Our target was an SH3b domain-containing protein from Rhodobacterales, and the sequence used may be just one domain of it. The site was a patch of strands bordered by loops, mixing hydrophobic side chains with several acidic ones.

The target sequence: MLRHFLLASALAGVATLAGANDLDVPITENPYRDCEAAWYSIGQVQGLNPDGDGFLSVRSGPGSHFRKLDEVYNGDRLTIYEARGDWFGVVYRDDGSDFGCSTTPRPLPYRFKGWVHRNWVRVLDIG

The binder was a nanobody, which started as: QVQLQESGGGLVQAGGSLRLSCAASGNTFTPLIVGWYRQAPGKEREFVAAISLNGRTKYADSVKGRFTISRDNAKNTVYLQMNSLKPEDTAVYYCASLIEGYWGQGTQVTVSS

In silico complex, binder last:
Amino acid sequence: MLRHFLLASALAGVATLAGANDLDVPITENPYRDCEAAWYSIGQVQGLNPDGDGFLSVRSGPGSHFRKLDEVYNGDRLTIYEARGDWFGVVYRDDGSDFGCSTTPRPLPYRFKGWVHRNWVRVLDIG
Amino acid sequence: QVQLQESGGGLVQAGGSLRLSCAASGNTFTPLIVGWYRQAPGKEREFVAAISLNGRTKYADSVKGRFTISRDNAKNTVYLQMNSLKPEDTAVYYCASLIEGYWGQGTQVTVSS
Repeated sequence: MLRHFLLASALAGVATLAGANDLDVPITENPYRDCEAAWYSIGQVQGLNPDGDGFLSVRSGPGSHFRKLDEVYNGDRLTIYEARGDWFGVVYRDDGSDFGCSTTPRPLPYRFKGWVHRNWVRVLDIG
Repeated sequence: QVQLQESGGGLVQAGGSLRLSCAASGNTFTPLIVGWYRQAPGKEREFVAAISLNGRTKYADSVKGRFTISRDNAKNTVYLQMNSLKPEDTAVYYCASLIEGYWGQGTQVTVSS
């Protein structure tokens, strides 16, 4: 007599990535330029305590009181489009989209965008 | 808030030189990318040169070999050394902190033939 009993394990649900197109404070792509100059800078997340929470919050606006959208970790690369005080407006994940450069001011069109505190970001180079 | 102030503009004969300065004040952060732009009467503003925090540079083709952008991060100041000036370089020159979104008021450069 066969003793094969196959139980299909329920797979964990789809990981929800909170990519925020709906920012409380939009990130404006360089509002005053043609496309010959670099329009962004490159940063890398660093200095997070591995014994602590180990992440940097991505927020809907440039302040700790804005809602948290997502997390980034030491070593993650960020594209920096704007700075407001202690906060960088960034794209923090590449989804393969390329909207090019606008010759007029616009809200950043990328899906994975938000605000991060600049103390945890080392500025590397221009794009 | 960051304020940008241009200086060093003026009247110069063709073939001469000027050095423009762009001083940032009003906070402790060093601008990540500083650009120089210029606008002649009746023309659109055009890119001249840019420098990153780490010293990488870009130049418009019309100024390559004649203009040099540099920065002194300790002074929060960016310079545009303009050599071999031509009448076509006559314009108001603006500096801008591209990531922070600030612009200076401009400084006039006039190159007489």

Residues are numbered sequentially along each chain, not by an antibody scheme. All structures and outcomes here were computed rather than measured, so any effect on binding, however plausible, is only a prediction. Each mutant was made from the working design, the best one up to that point, and compared with it.

## Mutant 1

We began in CDR1 with F29->L/I33->V. The binder's F29 lay against the target's D86 and R118, and I33 against its A38 and Y40.

The mutant ranked lower and was set aside. L29 kept only R118, V33 just grazed A38, and the binder's L32 lost the target's I80. Smaller side chains probably filled this surface less well, though neither change can be blamed alone.

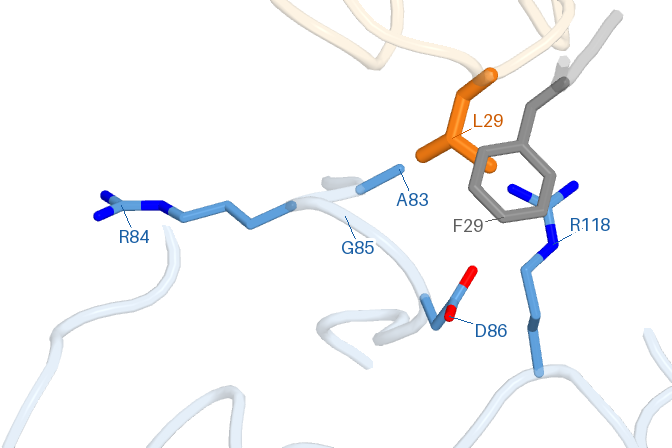
F29->L beside the target's D86 and R118, with the old side chain gray, the new one orange and target residues blue. Each close-up shows one of several predicted models, with close polar atoms joined by dashes; some don't hold up in repeat predictions, and the text doesn't count them.

## Mutant 2

Next came S52->Y/L53->T/E100->Q. In CDR2, S52 had no steady partner and L53 rested on the target's V123, while E100 in CDR3 brushed its A83.

This combination ranked far lower, and no reliable pose emerged. Losing leucine's hydrophobic contact may have mattered, but there were no new contacts to test that idea against.

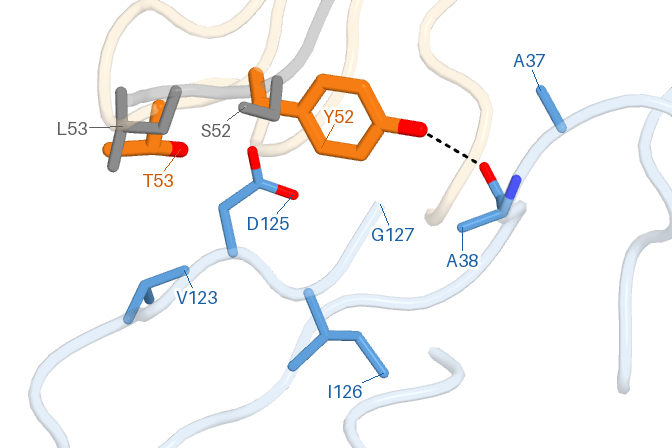
S52->Y/L53->T with the target's A38, V123 and D125.

## Mutant 3

S52->D changed only that unengaged serine.

It ranked lower. The aspartate found no steady partner either, so contacts do not explain the drop. An added negative charge may be unwelcome near so acidic a site.

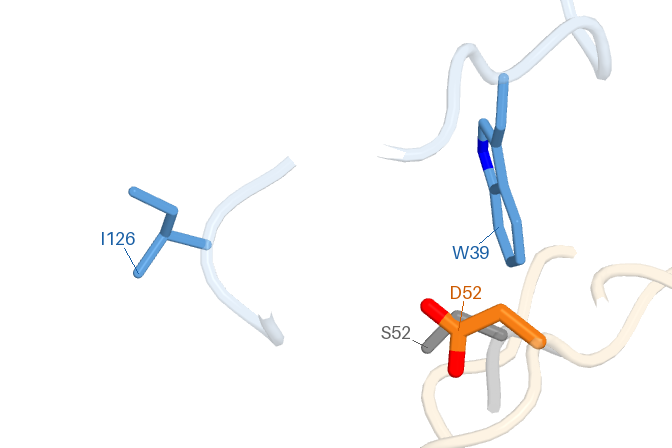
S52->D with the target's W39 and I126.

## Mutant 4

In L32->F/I33->V/N54->Y, the original L32 sat against the target's I80, F88 and V123. I33 touched its A38 and Y40, and N54 hydrogen-bonded to its L124 backbone.

The result ranked far lower, with no dependable pose. Phenylalanine might have crowded the hydrophobic patch, but the three changes could not be separated.

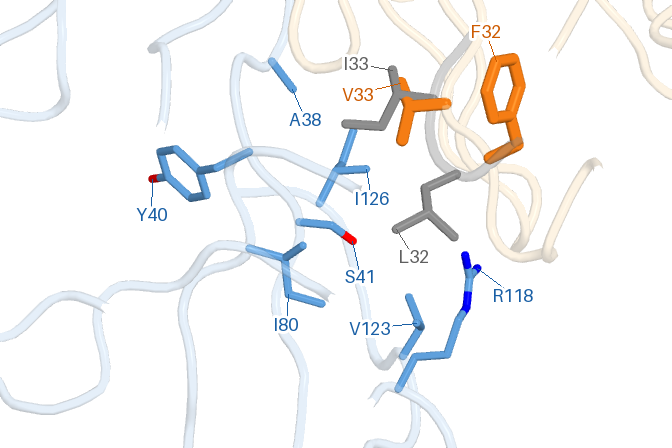
L32->F/I33->V, laid onto the earlier design's pose, near the target's Y40, I80 and V123.

## Mutant 5

R56->L/G101->D replaced a CDR2 arginine that packed and formed a salt bridge with the target's D125, along with a CDR3 glycine that had no lasting contact.

The pair ranked lower. L56 settled against the target's G127, and D101 only skimmed its N30. Leucine offers D125 no polar partner, which is one possible cost; the extra negative charge is another.

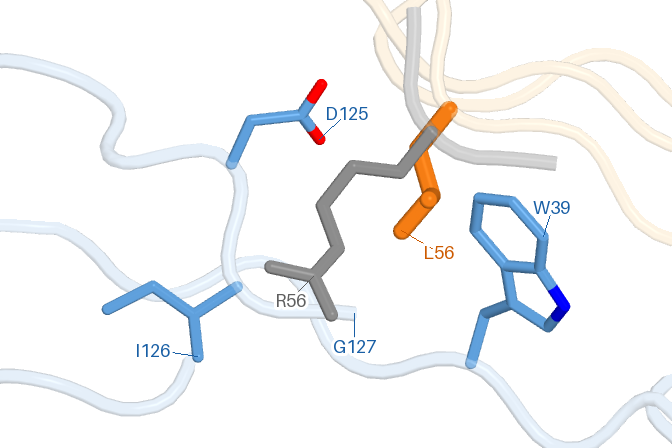
R56->L near the target's D125 and G127.

## Mutant 6

S52->N/N54->Y revisited CDR2, where S52 was unengaged and N54 bonded to the target's L124 backbone.

This mutant ranked higher and became the working design. Y54 hydrogen-bonded to the target's V123 backbone and lay along V123, L124 and D125. N52 met the target's W39, as did the binder's I33, A50 and K58. The broader packing probably outweighed losses elsewhere, including K58's bond to the target's E36 backbone, but the credit belongs to the pair.

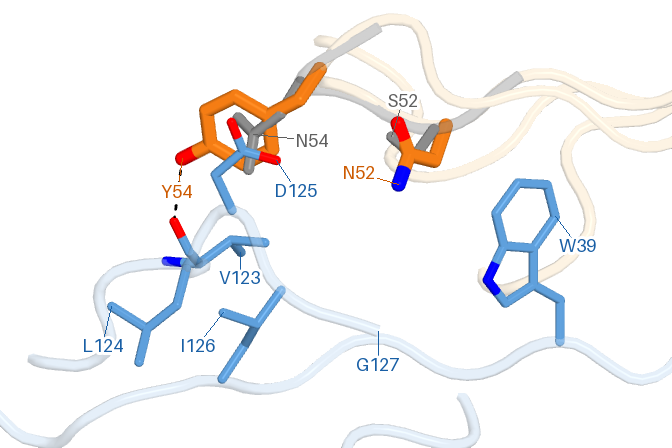
S52->N/N54->Y with the target's W39, V123, L124 and D125.

## Mutant 7

A50->L/I51->L altered the start of CDR2. A50 was touching the target's W39, and I51 only just reached it.

The working design held, as this mutant ranked lower. Both leucines met W39 much as their predecessors had, leaving no clear explanation at the interface.

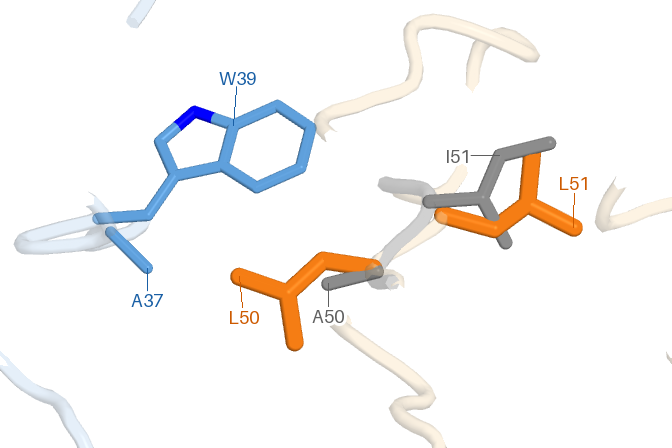
A50->L/I51->L near the target's A37 and W39.

## Mutant 8

F29->Y added a hydroxyl to a CDR1 ring that, by now, rested only on the target's R118.

It ranked higher, and we carried it forward. Y29 kept R118 while both packing against and hydrogen-bonding to the target's D86. Tyrosine seems suited to this spot, offering a flat face to the arginine and a donor to the aspartate. A close approach between like charges, the binder's D61 and the target's E36, also disappeared.

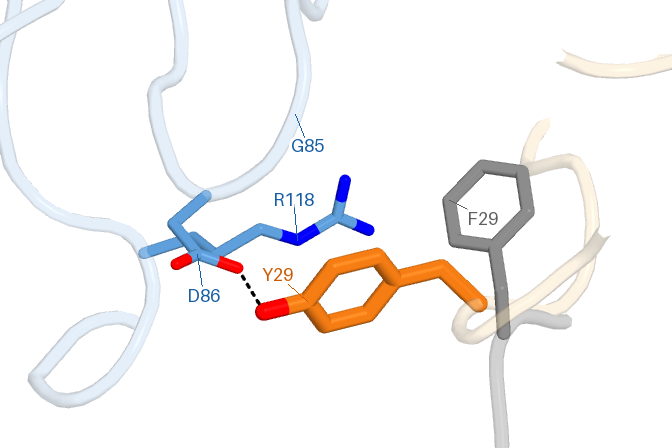
F29->Y beside the target's D86 and R118.

## Mutant 9

K58->Y replaced a CDR2 lysine lying against the target's W39.

The ranking was about the same, so the lysine stayed. Y58 packed against the target's A37 and A38 and bonded to its G127 backbone, while the binder's I33 traded W39 and Y40 for A38. Gains and losses apparently balanced.

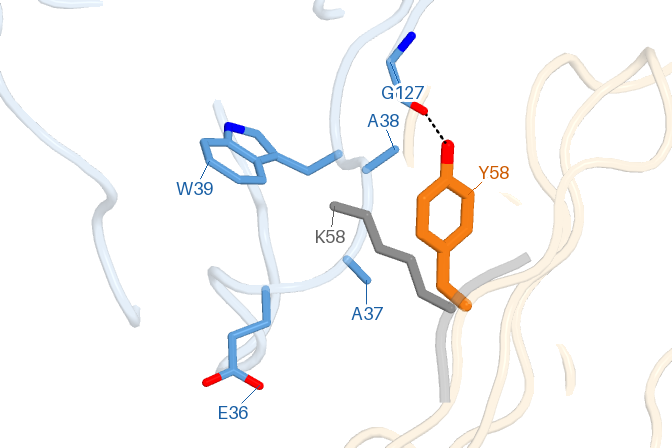
K58->Y with the target's A37, A38, W39 and G127.

## Mutant 10

Then came T30->P/N52->S/K58->Y. T30 in CDR1 had no steady contact, and both N52 and K58 leaned on the target's W39.

This one came out roughly level and was not kept. P30 stayed unengaged, S52 hydrogen-bonded to the target's D125, and Y58 again covered its A37 and A38, but the binder's Y54 lost its packing on V123. This looked like another even exchange.

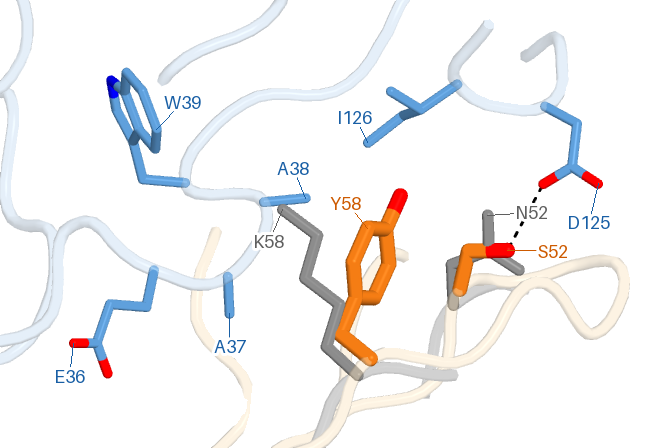
N52->S/K58->Y near the target's A37, W39 and D125.

## Mutant 11

T30->P/N52->M/R56->S also altered the unengaged T30. N52 and R56 both touched the target's W39, and R56 held the salt bridge to its D125.

The mutant ranked higher and took over as the working design. P30 still had no partner, while M52 lay against the target's D125 and G127. S56 hydrogen-bonded to D125 through both side chain and backbone, and the backbones of the binder's L53 and Y54 joined in, although Y54 let go of the target's V123.

CDR2 now cradled the aspartate. Backbone amides and a serine hydroxyl are good partners for a carboxylate, and they plausibly more than replaced the salt bridge. None of these changes was tested alone.

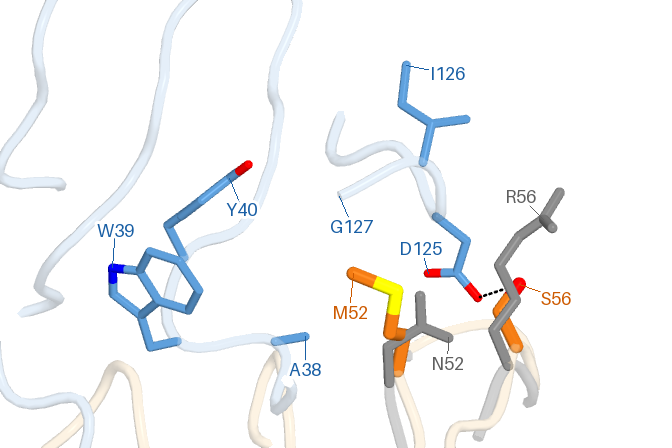
N52->M/R56->S with the target's W39, D125 and G127.

## Mutant 12

Y29->W enlarged the ring that bonded to the target's D86 and packed on D86 and R118.

With the ranking essentially unchanged, tyrosine remained. W29 preserved the hydrogen bond and the R118 contact, though not the packing on D86. Either aromatic donor seemed able to do the job.

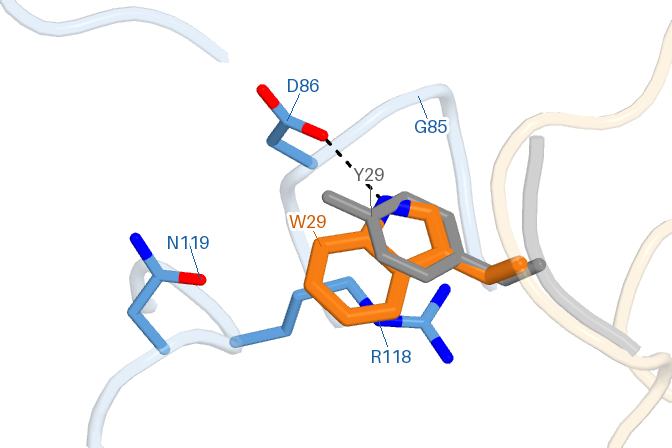
Y29->W beside the target's D86 and R118.

## Mutant 13

L32->H changed the leucine nestled among the target's I80, F88 and V123.

It ranked far lower. Yet H32 retained all those neighbors and added a hydrogen bond to the target's S41. Burying a polar ring on a hydrophobic patch probably cost more than that bond returned.

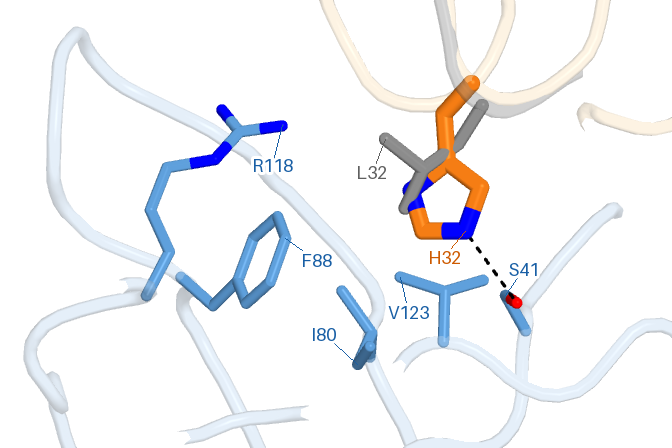
L32->H among the target's S41, I80, F88 and V123.

## Mutant 14

Y29->F/I33->P removed the hydroxyl from the tyrosine that engaged the target's D86 and R118, and replaced an isoleucine resting on its A38.

Together they ranked far lower. F29 had no stable contact, and although P33 reached the target's A38 and S41, the binder's L32 lost I80 and its I99 lost packing on A83. A new salt bridge from the binder's E100 to R118 did not compensate. Beyond the missing hydroxyl, proline may have distorted CDR1.

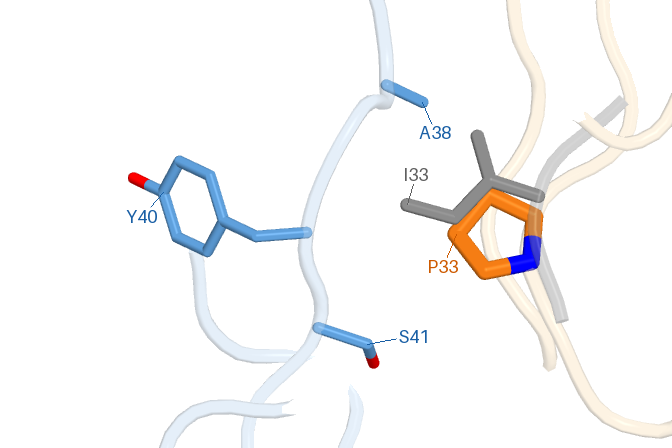
I33->P near the target's A38, Y40 and S41.

## Mutant 15

Y29->K put a positive charge in place of the ring contacting the target's D86 and R118.

Lysine ranked lower than tyrosine. It made no bond to D86 and instead lay against R118, so like-charge repulsion probably added to the loss.

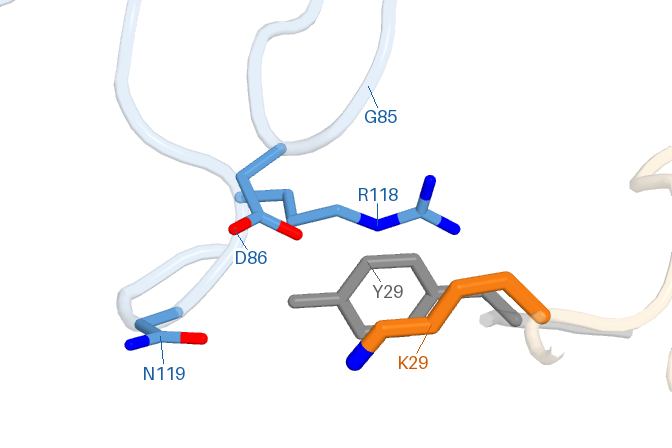
Y29->K beside the target's D86 and R118.

## Mutant 16

L32->Y returned to the leucine on the target's I80, F88 and V123.

The mutant ranked far lower. The new tyrosine kept F88 and V123 but missed I80. Other binder residues shifted toward the target's W39, while L53 lost V123 and I99 lost Y40. As with histidine, a rigid ring with a polar group seemed a poor match for this patch.

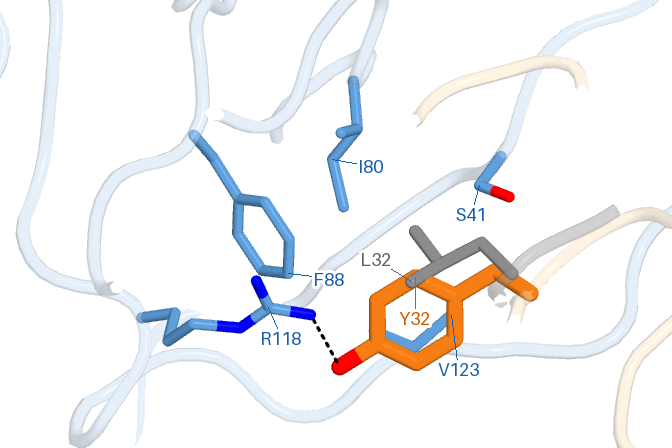
L32->Y among the target's I80, F88 and V123.

## Mutant 17

Y54->D altered a residue that packed on the target's D125 and bonded to it through the backbone.

This ranked lower. D54 placed its negative charge beside D125, and the backbone bonds to that aspartate from the binder's residues 53 through 56 vanished. Repulsion likely opened the cradle.

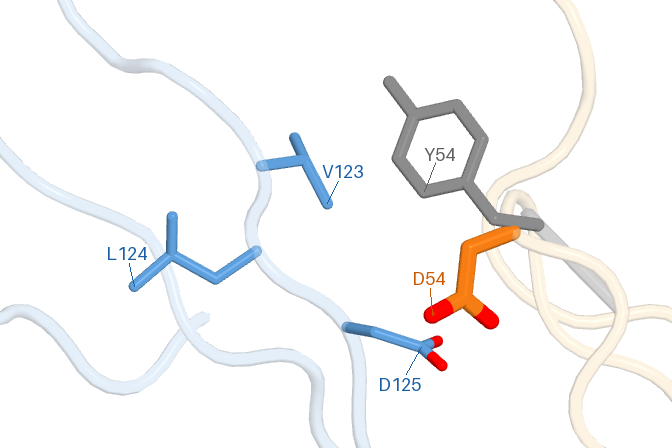
Y54->D near the target's V123, L124 and D125.

## Mutant 18

L32->W/I33->M/I99->Y changed CDR1 and CDR3 together. L32 sat on the target's I80, F88 and V123, and I33 on its A38. I99 packed against the target's Y40 and I80 through A83, with a backbone-to-backbone hydrogen bond to A83.

The combination ranked far lower and gave no trustworthy pose. Large rings may have overfilled two closely packed positions, though the cause was not isolated.

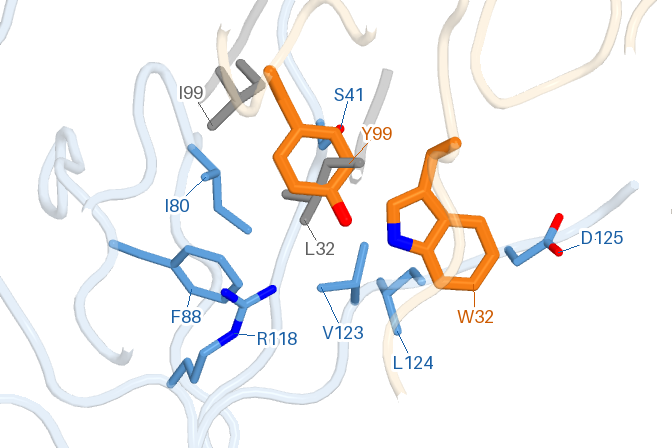
L32->W/I99->Y with the target's I80, F88 and V123.

## Mutant 19

G55->N/I99->H/E100->F replaced a glycine whose backbone bonded to the target's D125, the isoleucine packed along its Y40 and I80 through A83, and a glutamate at the edge of A83.

This mutant also ranked far lower, and its pose was too uncertain to interpret. Disturbing either the CDR2 turn or the CDR3 packing could have been responsible.

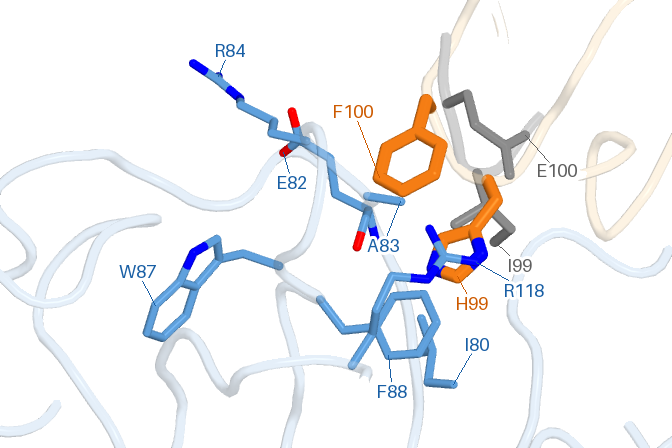
I99->H/E100->F, laid onto the earlier design's pose, near the target's I80, E82 and A83.

## What the target wants

The best design overall was mutant 11, carrying F29->Y/T30->P/S52->M/N54->Y/R56->S relative to the start. It ranked far higher than the starting nanobody, and its interface was predicted with confidence.

Its sequence: QVQLQESGGGLVQAGGSLRLSCAASGNTYPPLIVGWYRQAPGKEREFVAAIMLYGSTKYADSVKGRFTISRDNAKNTVYLQMNSLKPEDTAVYYCASLIEGYWGQGTQVTVSS

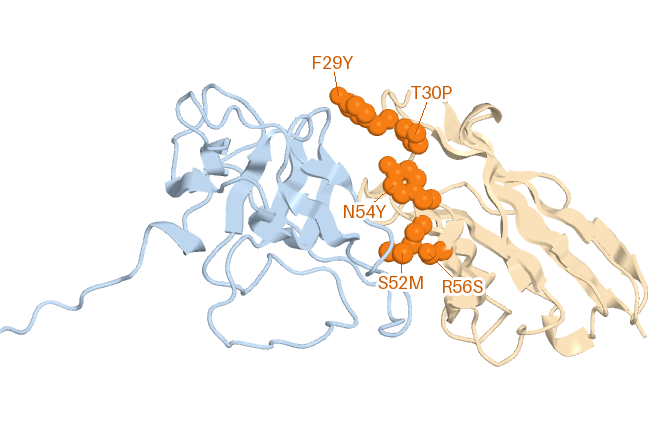
The final complex, with the target pale blue, the binder pale orange and side chains that differ from the start as orange spheres.

The predictions favor a binder with two aliphatic anchors: L32 on the target's I80, F88 and V123, and I99 along its strand from I80 to A83. The evidence is firmer for L32, since I99 was only changed in combination. At binder position 29, they favor an aromatic hydrogen-bond donor, tyrosine or tryptophan, that bridges the target's D86 and R118.

In CDR2, they favor backbone donors from residues 53 through 56 around the target's D125, supported by the hydroxyl of S56 and packing from M52 and Y54. The binder's I33 on the target's A38, L53 on V123, and framework residues R45, F47 and W103 against the loop from Y32 to A37 complete the modelled interface.

The changes to avoid, on these predictions, are rings at binder position 32, aspartate at 52 or 54, and lysine at 29. Replacing I33 or I99 calls for caution, because every mutant that did so ranked lower, though always with other changes present.